Mutations in a nanobody designed against a Vibrio cholerae fructose PTS domain

The target is the PTS EIIB type-2 domain of the PTS system fructose-specific EIIB'BC component from Vibrio cholerae serotype O1.

Target sequence: KKIVAITACPTGVAHTFMAAEALEAEATRQGHQIKVETRGSVGAKNQLTEQEIAAADLVIIAADIDVPLDRFNGKKLYKTSTGLTLKKTAQELSNAFA

Starting nanobody, numbered sequentially along the chain: QVQLQESGGGLVQPGGSLRLSCIASGRTSSIYAVGWFRQVPGKERTFVSGILWSEGNTYYVNSVKGRFTISRDRAKNTVYLQMNSLKPEDTAVYYCAADLVGTKDEYWGQGTQVTVSS

Folding the sequences together gives this model.
């Protein structure tokens, strides 16, 4: 499966990047392809392209703040928090595919 | 309102070790995550490792897995980064950053220089 994800928190500092690493490690362990964009006060990093979003089978939004979702119209989308992503990564991935 | 102070940087030969410390003071009860970042001149700060304050879960970028270990001492409000098998590529200013519940403010230390050179 191809996954694209956003992690975001109010500051976009430690736990946003930690959540991105957690998703990348677990998705790769399960045999998926994944790209994670991080968003916060320092701006967006590792930004998803329109082509990557179009090719994705699943969008995961692990965010503690509102993030724009317009570019994901028509995609299967799972919303969660950075906290759940960090503590229960495998479970959140399982839930996102269900 | 948290203040962070890094220490433990220095000059070390390739293959050597250093332990960085990040001491937090102020309203530390709201800290829920602490991360280490590093910055090479002319480049952006990049994430190295992080730890959840209460739960203790740790996270590492691939380039440091197996070489770096993050830990914390909750009684001392201190986070450590044990850096083993250091490489010249690890040369950077290392910063700690804390995420607090209920604020959008960024909390960073001043940085500590790590230089790995023959």
């Amino acid at each position: 499966k191809k996954i694209v994800a956003i992690t975001a928190c109010p500051t976009g500092v430690a736990h946003t990047f930690m959540a991105a690493e957690a998703l990348e490690a677990e998705a790769t362990r399960q045999g998926h392809q994944i790209k994670v964009e991080t968003r916060g006060s320092v701006g967006a990093k590792n930004q998803l392209t329109e082509q990557e979003i179009a090719a994705a089978d699943l969008v995961i939004i692990a965010a503690d703040i509102d993030v724009p979702l317009d570019r994901f119209n028509g995609k299967k989308l799972y919303k969660t928090s950075t906290g759940l992503t960090l503590k229960k990564t495998a479970q959140e991935l399982s839930n996102a595919f269900a | 309102q948290v203040q962070l102070q890094e220490s433990g940087g220095g000059l070390v030969q390739p293959g050597g070790s250093l332990r960085l410390s990040c001491i937090a003071s102020g309203r530390t009860s709201s800290i829920y995550a602490v991360g280490w970042f590093r910055q090479v001149p002319g480049k952006e700060r990049t994430f190295v490792s992080g730890i959840l304050w209460s739960e203790g879960n740790t996270y590492y970028v691939n380039s440091v897995k197996g070489r770096f270990t993050i830990s914390r001492d909750r009684a001392k409000n201190t986070v450590y980064l044990q850096m083993n098998s250091l490489k010249p590529e690890d040369t950077a200013v290392y910063y700690c950053a804390a995420d607090l519940v209920g604020t959008k403010d960024e909390y960073w230390g001043q940085g500590t220089q790590v230089t790995v050179s023959s």

All structures and effects on binding described here are computed, not measured.

(1) Tyr59→Arg, in the binder's CDR2, ranks higher than the starting design. Tyrosine lies against target Met18, Ala22 and Leu86 and hydrogen-bonds to the Leu86 backbone. Arginine keeps that packing but also reaches target Glu21 and bonds to its backbone instead. Elsewhere, binder Lys65 gains a salt bridge to Glu21, while binder Ala33 leaves target Met18. A long, positively charged side chain plausibly suits this nonpolar patch with an acidic edge. The mutant becomes the incumbent.

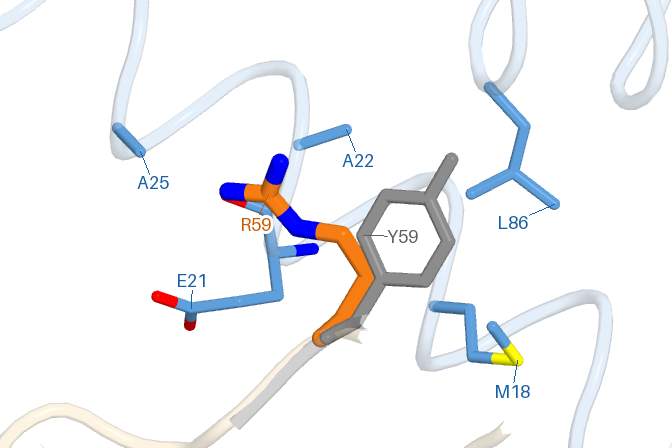
Tyr59→Arg beside target Met18, Glu21, Ala22 and Leu86, with the old side chain gray, the new one orange and target residues blue. Here and below, any dashes link polar atoms that lie close in one sampled model; the description keeps to bonds found in a majority of the models.

(2) With Leu52→Phe and Asp105→Glu, predicted affinity falls sharply, and no reliable complex emerges. In the incumbent, CDR2 Leu52 rests against target Met18 and Leu86, whereas CDR3 Asp105 only grazes target Thr11. A rigid aromatic ring may not fit where leucine does, although the two mutations cannot be separated. Both are discarded.

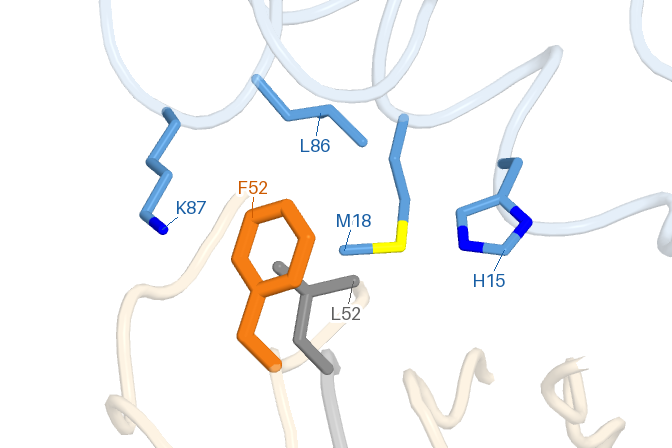
Leu52→Phe with target His15, Met18, Leu86 and Lys87.

(3) Val34→Ile, Gly50→Lys and Asp99→Tyr together rank far lower, leaving the binder without a dependable placement. Binder Val34 and Gly50 only brush target Ala14 and Met18, respectively. CDR3 Asp99, however, packs against target Val13 and Ala14 and hydrogen-bonds to the backbone of Ala14 and His15. These residues begin a helix, where exposed amide groups typically welcome a carboxylate. Tyrosine is a poor substitute for that role, and lysine at 50 may add crowding.

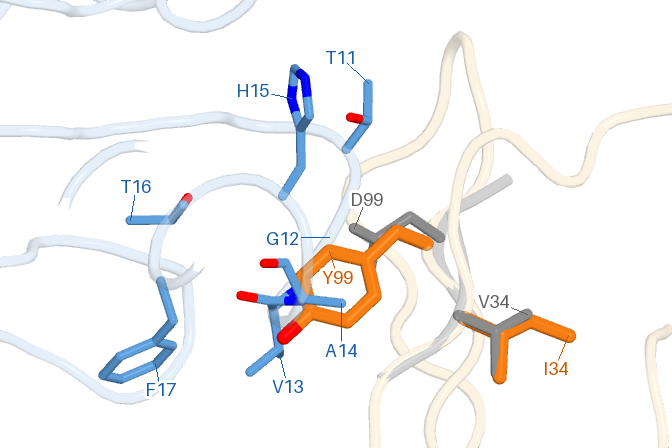
Asp99→Tyr and Val34→Ile overlaid on the incumbent's pose, near target Val13, Ala14 and His15.

(4) The combination of Tyr32→Leu, Ile51→Met and Arg59→Trp is expected to hurt. Leucine at CDR1 position 32 still meets target His15, and binder position 51 remains marginal. Trp59 covers target Met18, Ala22 and Leu86 but gives up Glu21, a plausible cost of removing the charge. Binder Asp99 gains contact with the target's His15 side chain, while binder Phe37 and Leu52 lose target Ala14 and Leu86, respectively. The incumbent stays.

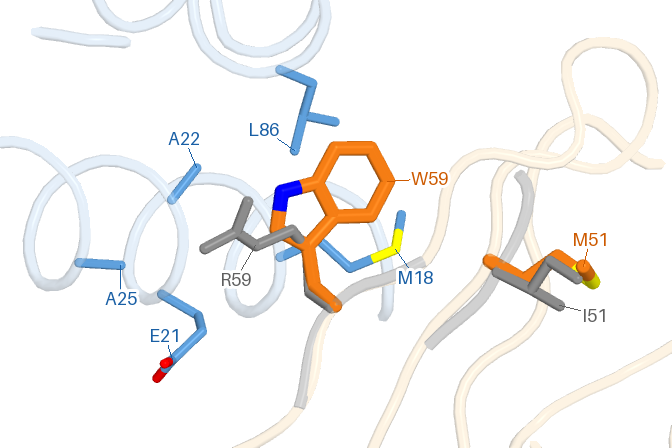
Arg59→Trp and Ile51→Met with target Met18, Glu21, Ala22 and Leu86.

(5) Computed binding goes down steeply for Arg59→Ile with Asp99→Ile, and the mutant has no trustworthy pose. Isoleucine's hydrocarbon side chain can reproduce neither the bond from binder Arg59 to target Glu21 nor those from binder Asp99 to the backbone of target Ala14 and His15. Either loss could be responsible.

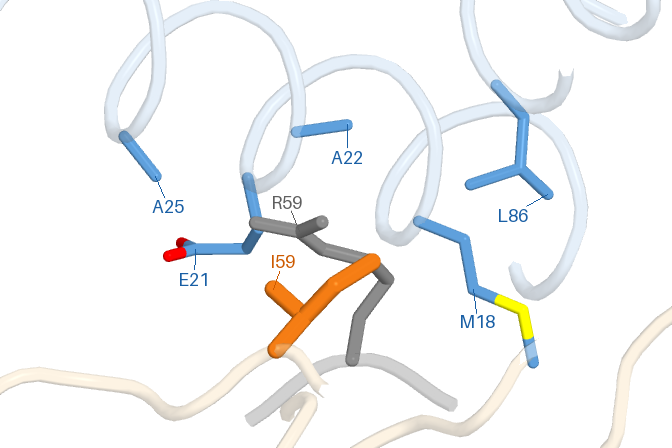
Arg59→Ile with target Met18, Glu21, Ala22 and Leu86.

(6) Thr103→Arg and Glu106→Gln, both in CDR3, are predicted to be helpful. Position 103 stays at the fringe of target Pro10 and Thr11. Gln106 retains glutamate's packing on target Val13 and hydrogen bond to target Ser41, and adds a bond to the Thr11 backbone. An amide can donate hydrogen bonds as well as accept them, which may explain the gain, though the pair also makes the loop more positive. Both mutations are carried forward.

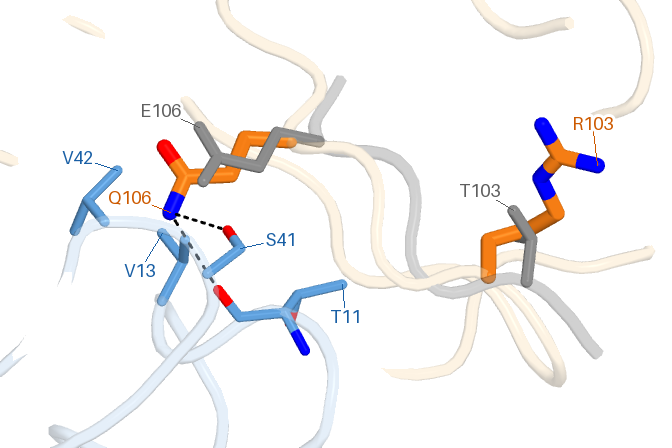
Glu106→Gln and Thr103→Arg with target Thr11, Val13 and Ser41.

(7) Predicted affinity falls with Glu55→Phe. The CDR2 glutamate lies along target Lys87 and forms a salt bridge with it, whereas phenylalanine scarcely reaches the lysine. Binder Gln106 also loses its packing on target Val13. Because this is a single mutation, it gives fairly direct support for an acidic partner opposite Lys87, and Glu55 is retained.

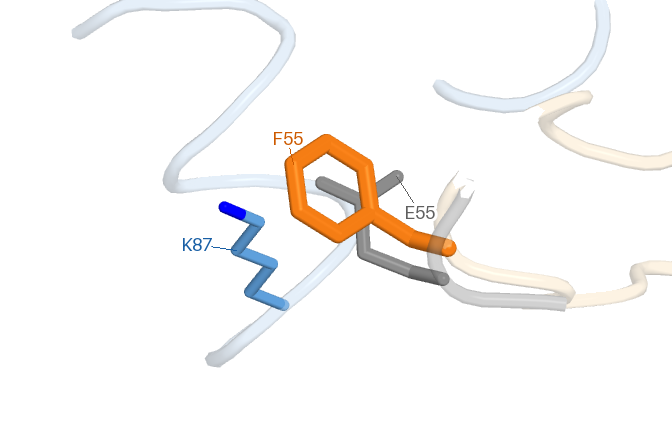
Glu55→Phe with target Lys87.

(8) Leu100→Ile is predicted to be harmless, ranking about level with the incumbent. Neither side chain at this CDR3 position makes lasting contact with the target, so moving the branch point probably matters little to the interface. The incumbent is unchanged.

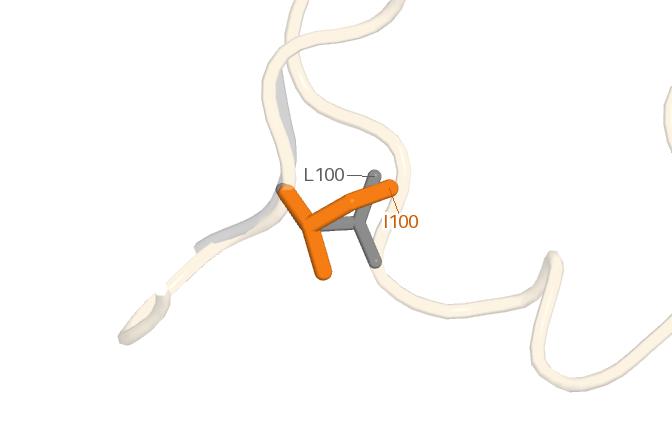
Leu100→Ile, with no target residue close enough to be drawn.

(9) A mutant carrying Arg59→Lys, Ala97→Arg and Asp99→Asn ranks much lower, and its binding mode is unresolved. In the incumbent, Arg59 now forms a salt bridge with target Glu21, and Asp99 bonds to target Thr11 as well as the backbone of Ala14 and His15. Lysine preserves the charge at 59, but asparagine removes it at 99. Arginine also adds considerable bulk where CDR3 Ala97 lightly touches target Val13 and Ala14. Lost charge and crowding are both credible causes.

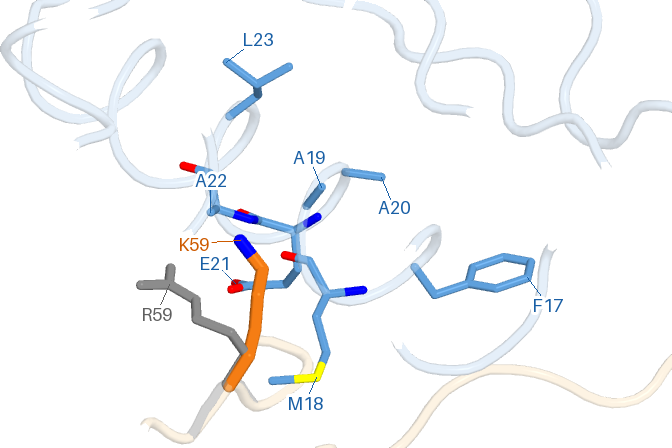
Arg59→Lys overlaid on the incumbent's pose, near target Met18, Glu21 and Ala22.

(10) Val34→Thr, Gly35→Val and Gly50→Pro are jointly predicted to be very harmful, with no convincing complex. Binder Val34 and Gly35 only skim target Ala14, and Gly50 skims target Met18, so lost contacts explain little. The glycines may leave room for the target helix, or their replacement may strain the nanobody's own fold.

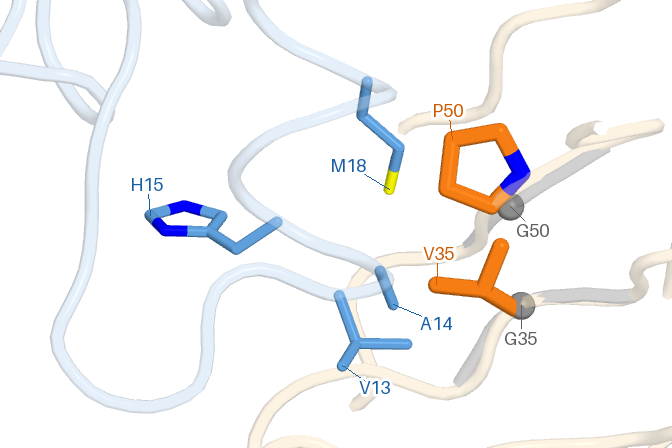
Gly35→Val and Gly50→Pro overlaid on the incumbent's pose, near target Val13, Ala14, His15 and Met18.

(11) Computed binding goes up with Tyr32→Pro and Thr58→Gln. Proline packs on target His15 as tyrosine does, while CDR2 position 58 loses its faint contact with target Met18. The larger differences lie elsewhere: binder Leu52 gains target His15 and Lys87, and binder Asp99 gains a hydrogen bond to His15, although binder Arg59 leaves target Leu86. A smaller, more rigid residue at 32 may let the loops settle closer, but neither mutation is tested alone. This mutant becomes the incumbent.

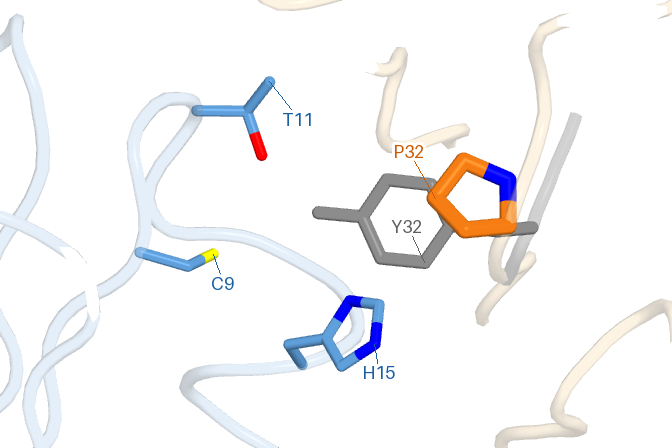
Tyr32→Pro with target Cys9, Thr11 and His15.

(12) Leu52→Ile, Asn57→Ser and Lys104→Leu lower predicted affinity substantially. Ile52 keeps target His15 and Met18 but loses Leu86 and Lys87, and the shorter Ser57 also lets go of Lys87. In CDR3, Leu104 keeps the bond from its backbone to target Ser41 and adds packing on target Pro10. Binder Arg59 regains target Leu86, and at target Thr11 binder Asp99 trades a hydrogen bond for packing while the backbone of binder Leu100 gains a bond. The retreat of CDR2 from Lys87 is a likely contributor, and the mutant is set aside.

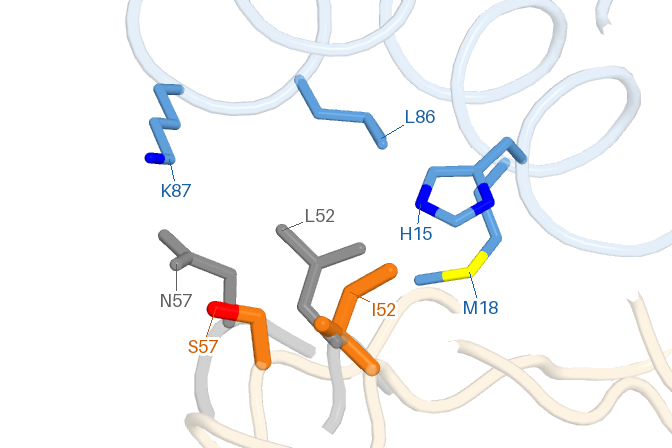
Leu52→Ile and Asn57→Ser with target His15, Met18, Leu86 and Lys87.

(13) Leu100→Ile with Lys104→Pro leaves computed binding essentially unchanged. Proline, which has no backbone amide hydrogen, loses the bond from position 104 to target Ser41. The backbones of binder Ile100 and Arg103 gain bonds to target Thr11, while binder Asp99 exchanges its Thr11 bond for packing. These gains and losses may roughly cancel, and the incumbent remains.

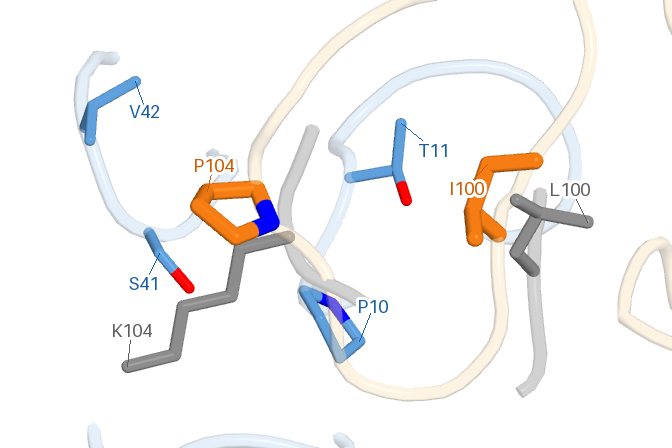
Lys104→Pro and Leu100→Ile with target Pro10, Thr11 and Ser41.

(14) Val101→Glu ranks about the same as the incumbent. This CDR3 position has no persistent target contact with either residue, which may be why it tolerates a charge. The salt bridge between framework Glu44 and target Lys45 disappears without evident cost, suggesting that it contributes little. The mutation is not adopted.

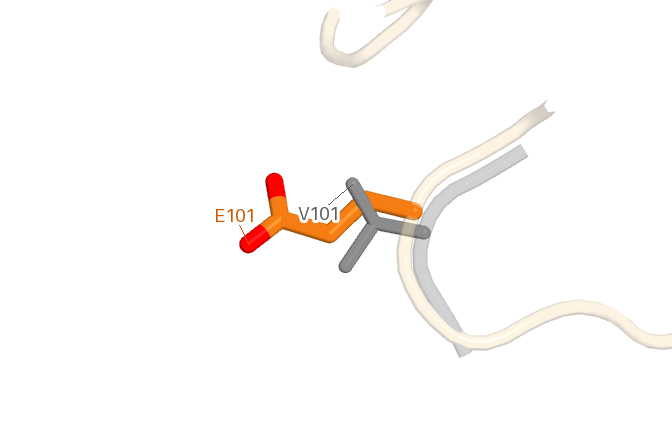
Val101→Glu, with no target residue near enough to be drawn.

(15) Arg59→Tyr with Asp99→Tyr is expected to hurt severely, and no credible pose results. The mutations remove the salt bridge to target Glu21 and the carboxylate that bonds to target Thr11, Ala14 and His15. Since the starting design forms a complex with Tyr59, suspicion falls mainly on the loss of Asp99, although the rest of the binder also differs from the start.

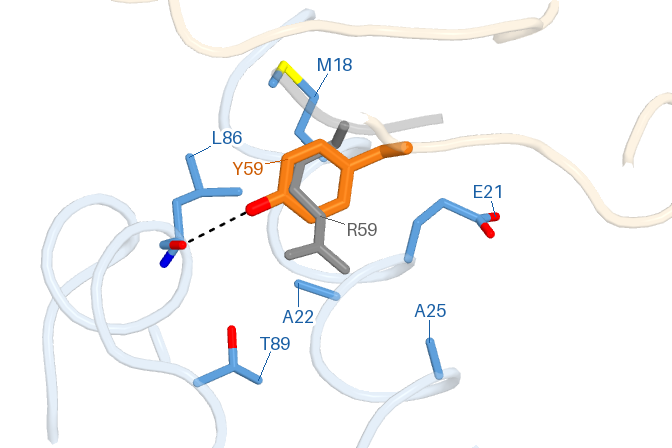
Arg59→Tyr with target Met18, Glu21, Ala22 and Leu86.

(16) Predicted affinity rises with Ser29→Glu, Leu100→Ile and Lys104→Thr. CDR1 position 29 stays clear of the target, and CDR3 position 100 still only grazes target Thr11. Thr104 replaces a backbone hydrogen bond to target Ser41 with packing against both Pro10 and Ser41. A compact side chain may fit well against these target loops, and Leu100→Ile alone is neutral in mutant 8, but an indirect effect of Glu29 cannot be excluded. All three enter the incumbent.

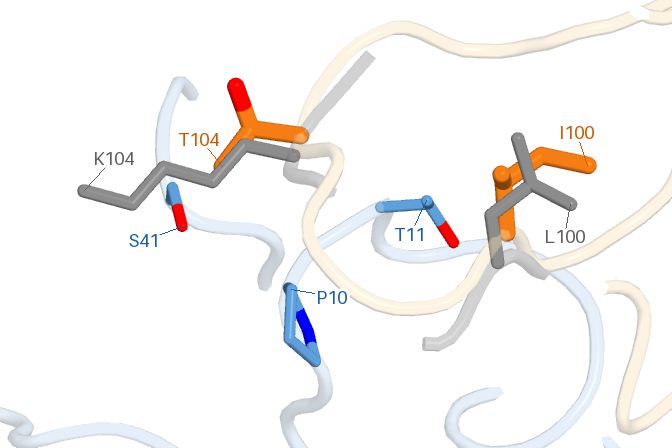
Lys104→Thr and Leu100→Ile with target Pro10, Thr11 and Ser41.

(17) Gly50→Leu with Arg103→His ranks far lower and cannot be placed on the target with confidence. Binder Gly50 makes only slight contact with target Met18, as does binder Arg103 with target Pro10 and Thr11. Position 103 accommodates both threonine and arginine in earlier designs, whereas every mutant replacing Gly50 loses its pose. Lack of space at 50 is therefore the likelier explanation, though it is never tested alone.

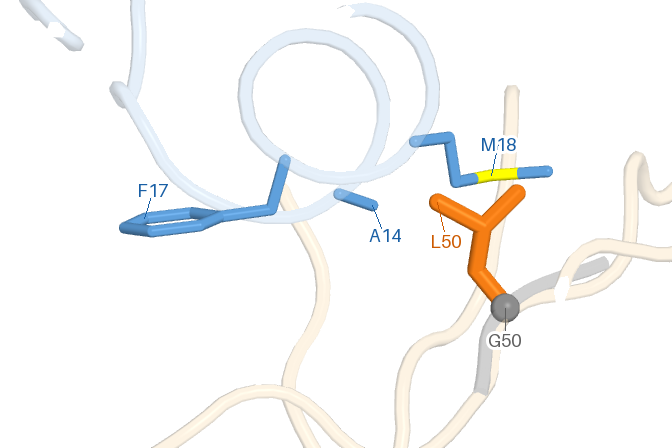
Gly50→Leu overlaid on the incumbent's pose, near target Ala14, Phe17 and Met18.

The best design overall is mutant 16, which ranks far above the start and has a confidently predicted interface. It carries Ser29→Glu, Tyr32→Pro, Thr58→Gln, Tyr59→Arg, Leu100→Ile, Thr103→Arg, Lys104→Thr and Glu106→Gln.

Final sequence: QVQLQESGGGLVQPGGSLRLSCIASGRTESIPAVGWFRQVPGKERTFVSGILWSEGNQRYVNSVKGRFTISRDRAKNTVYLQMNSLKPEDTAVYYCAADIVGRTDQYWGQGTQVTVSS

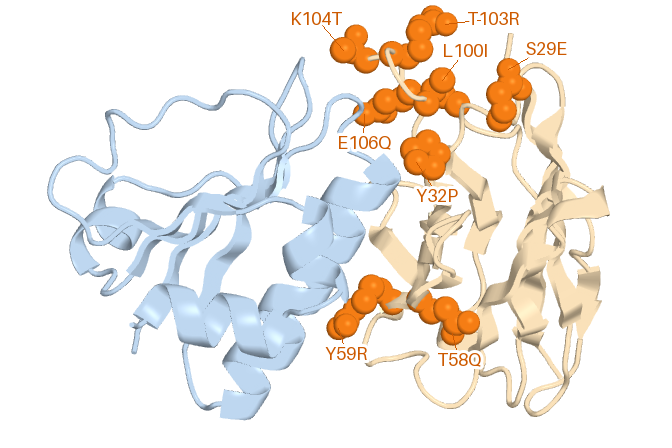
The final complex, with the target pale blue, the binder pale orange and side chains that differ from the start shown as orange spheres.

Against this target, the predictions favor a binder that covers the helix beginning at Val13 and supplies complementary charges around it. The framework aromatics Phe37, Phe47 and Trp108, which are never mutated, together cover target Val13, Phe17, Met18 and Glu21. Binder Asp99 offers a small carboxylate to target Thr11 and the start of the helix. Binder Arg59 lies across target Met18 and Ala22 and, with Lys65, pairs with target Glu21. On the binder's CDR2, Glu55 pairs with target Lys87, supported by Asn57, while Leu52 provides aliphatic packing against target His15, Met18, Leu86 and Lys87.

At the margins, the favored combinations place proline at binder position 32 against target His15, a compact threonine at 104 against target Pro10 and Ser41, and a neutral amide at 106 beside target Thr11 and Val13. Binder positions 100 and 101 tolerate the substitutions tried.

The predictions argue against losing the charge at binder position 55 or 59. They also disfavor replacing Asp99, reshaping Leu52, or enlarging Gly35, Gly50 or Ala97, although those warnings rest on mutants with several changes. Small binder residues that hardly contact the target should not be assumed to have room for a larger side chain.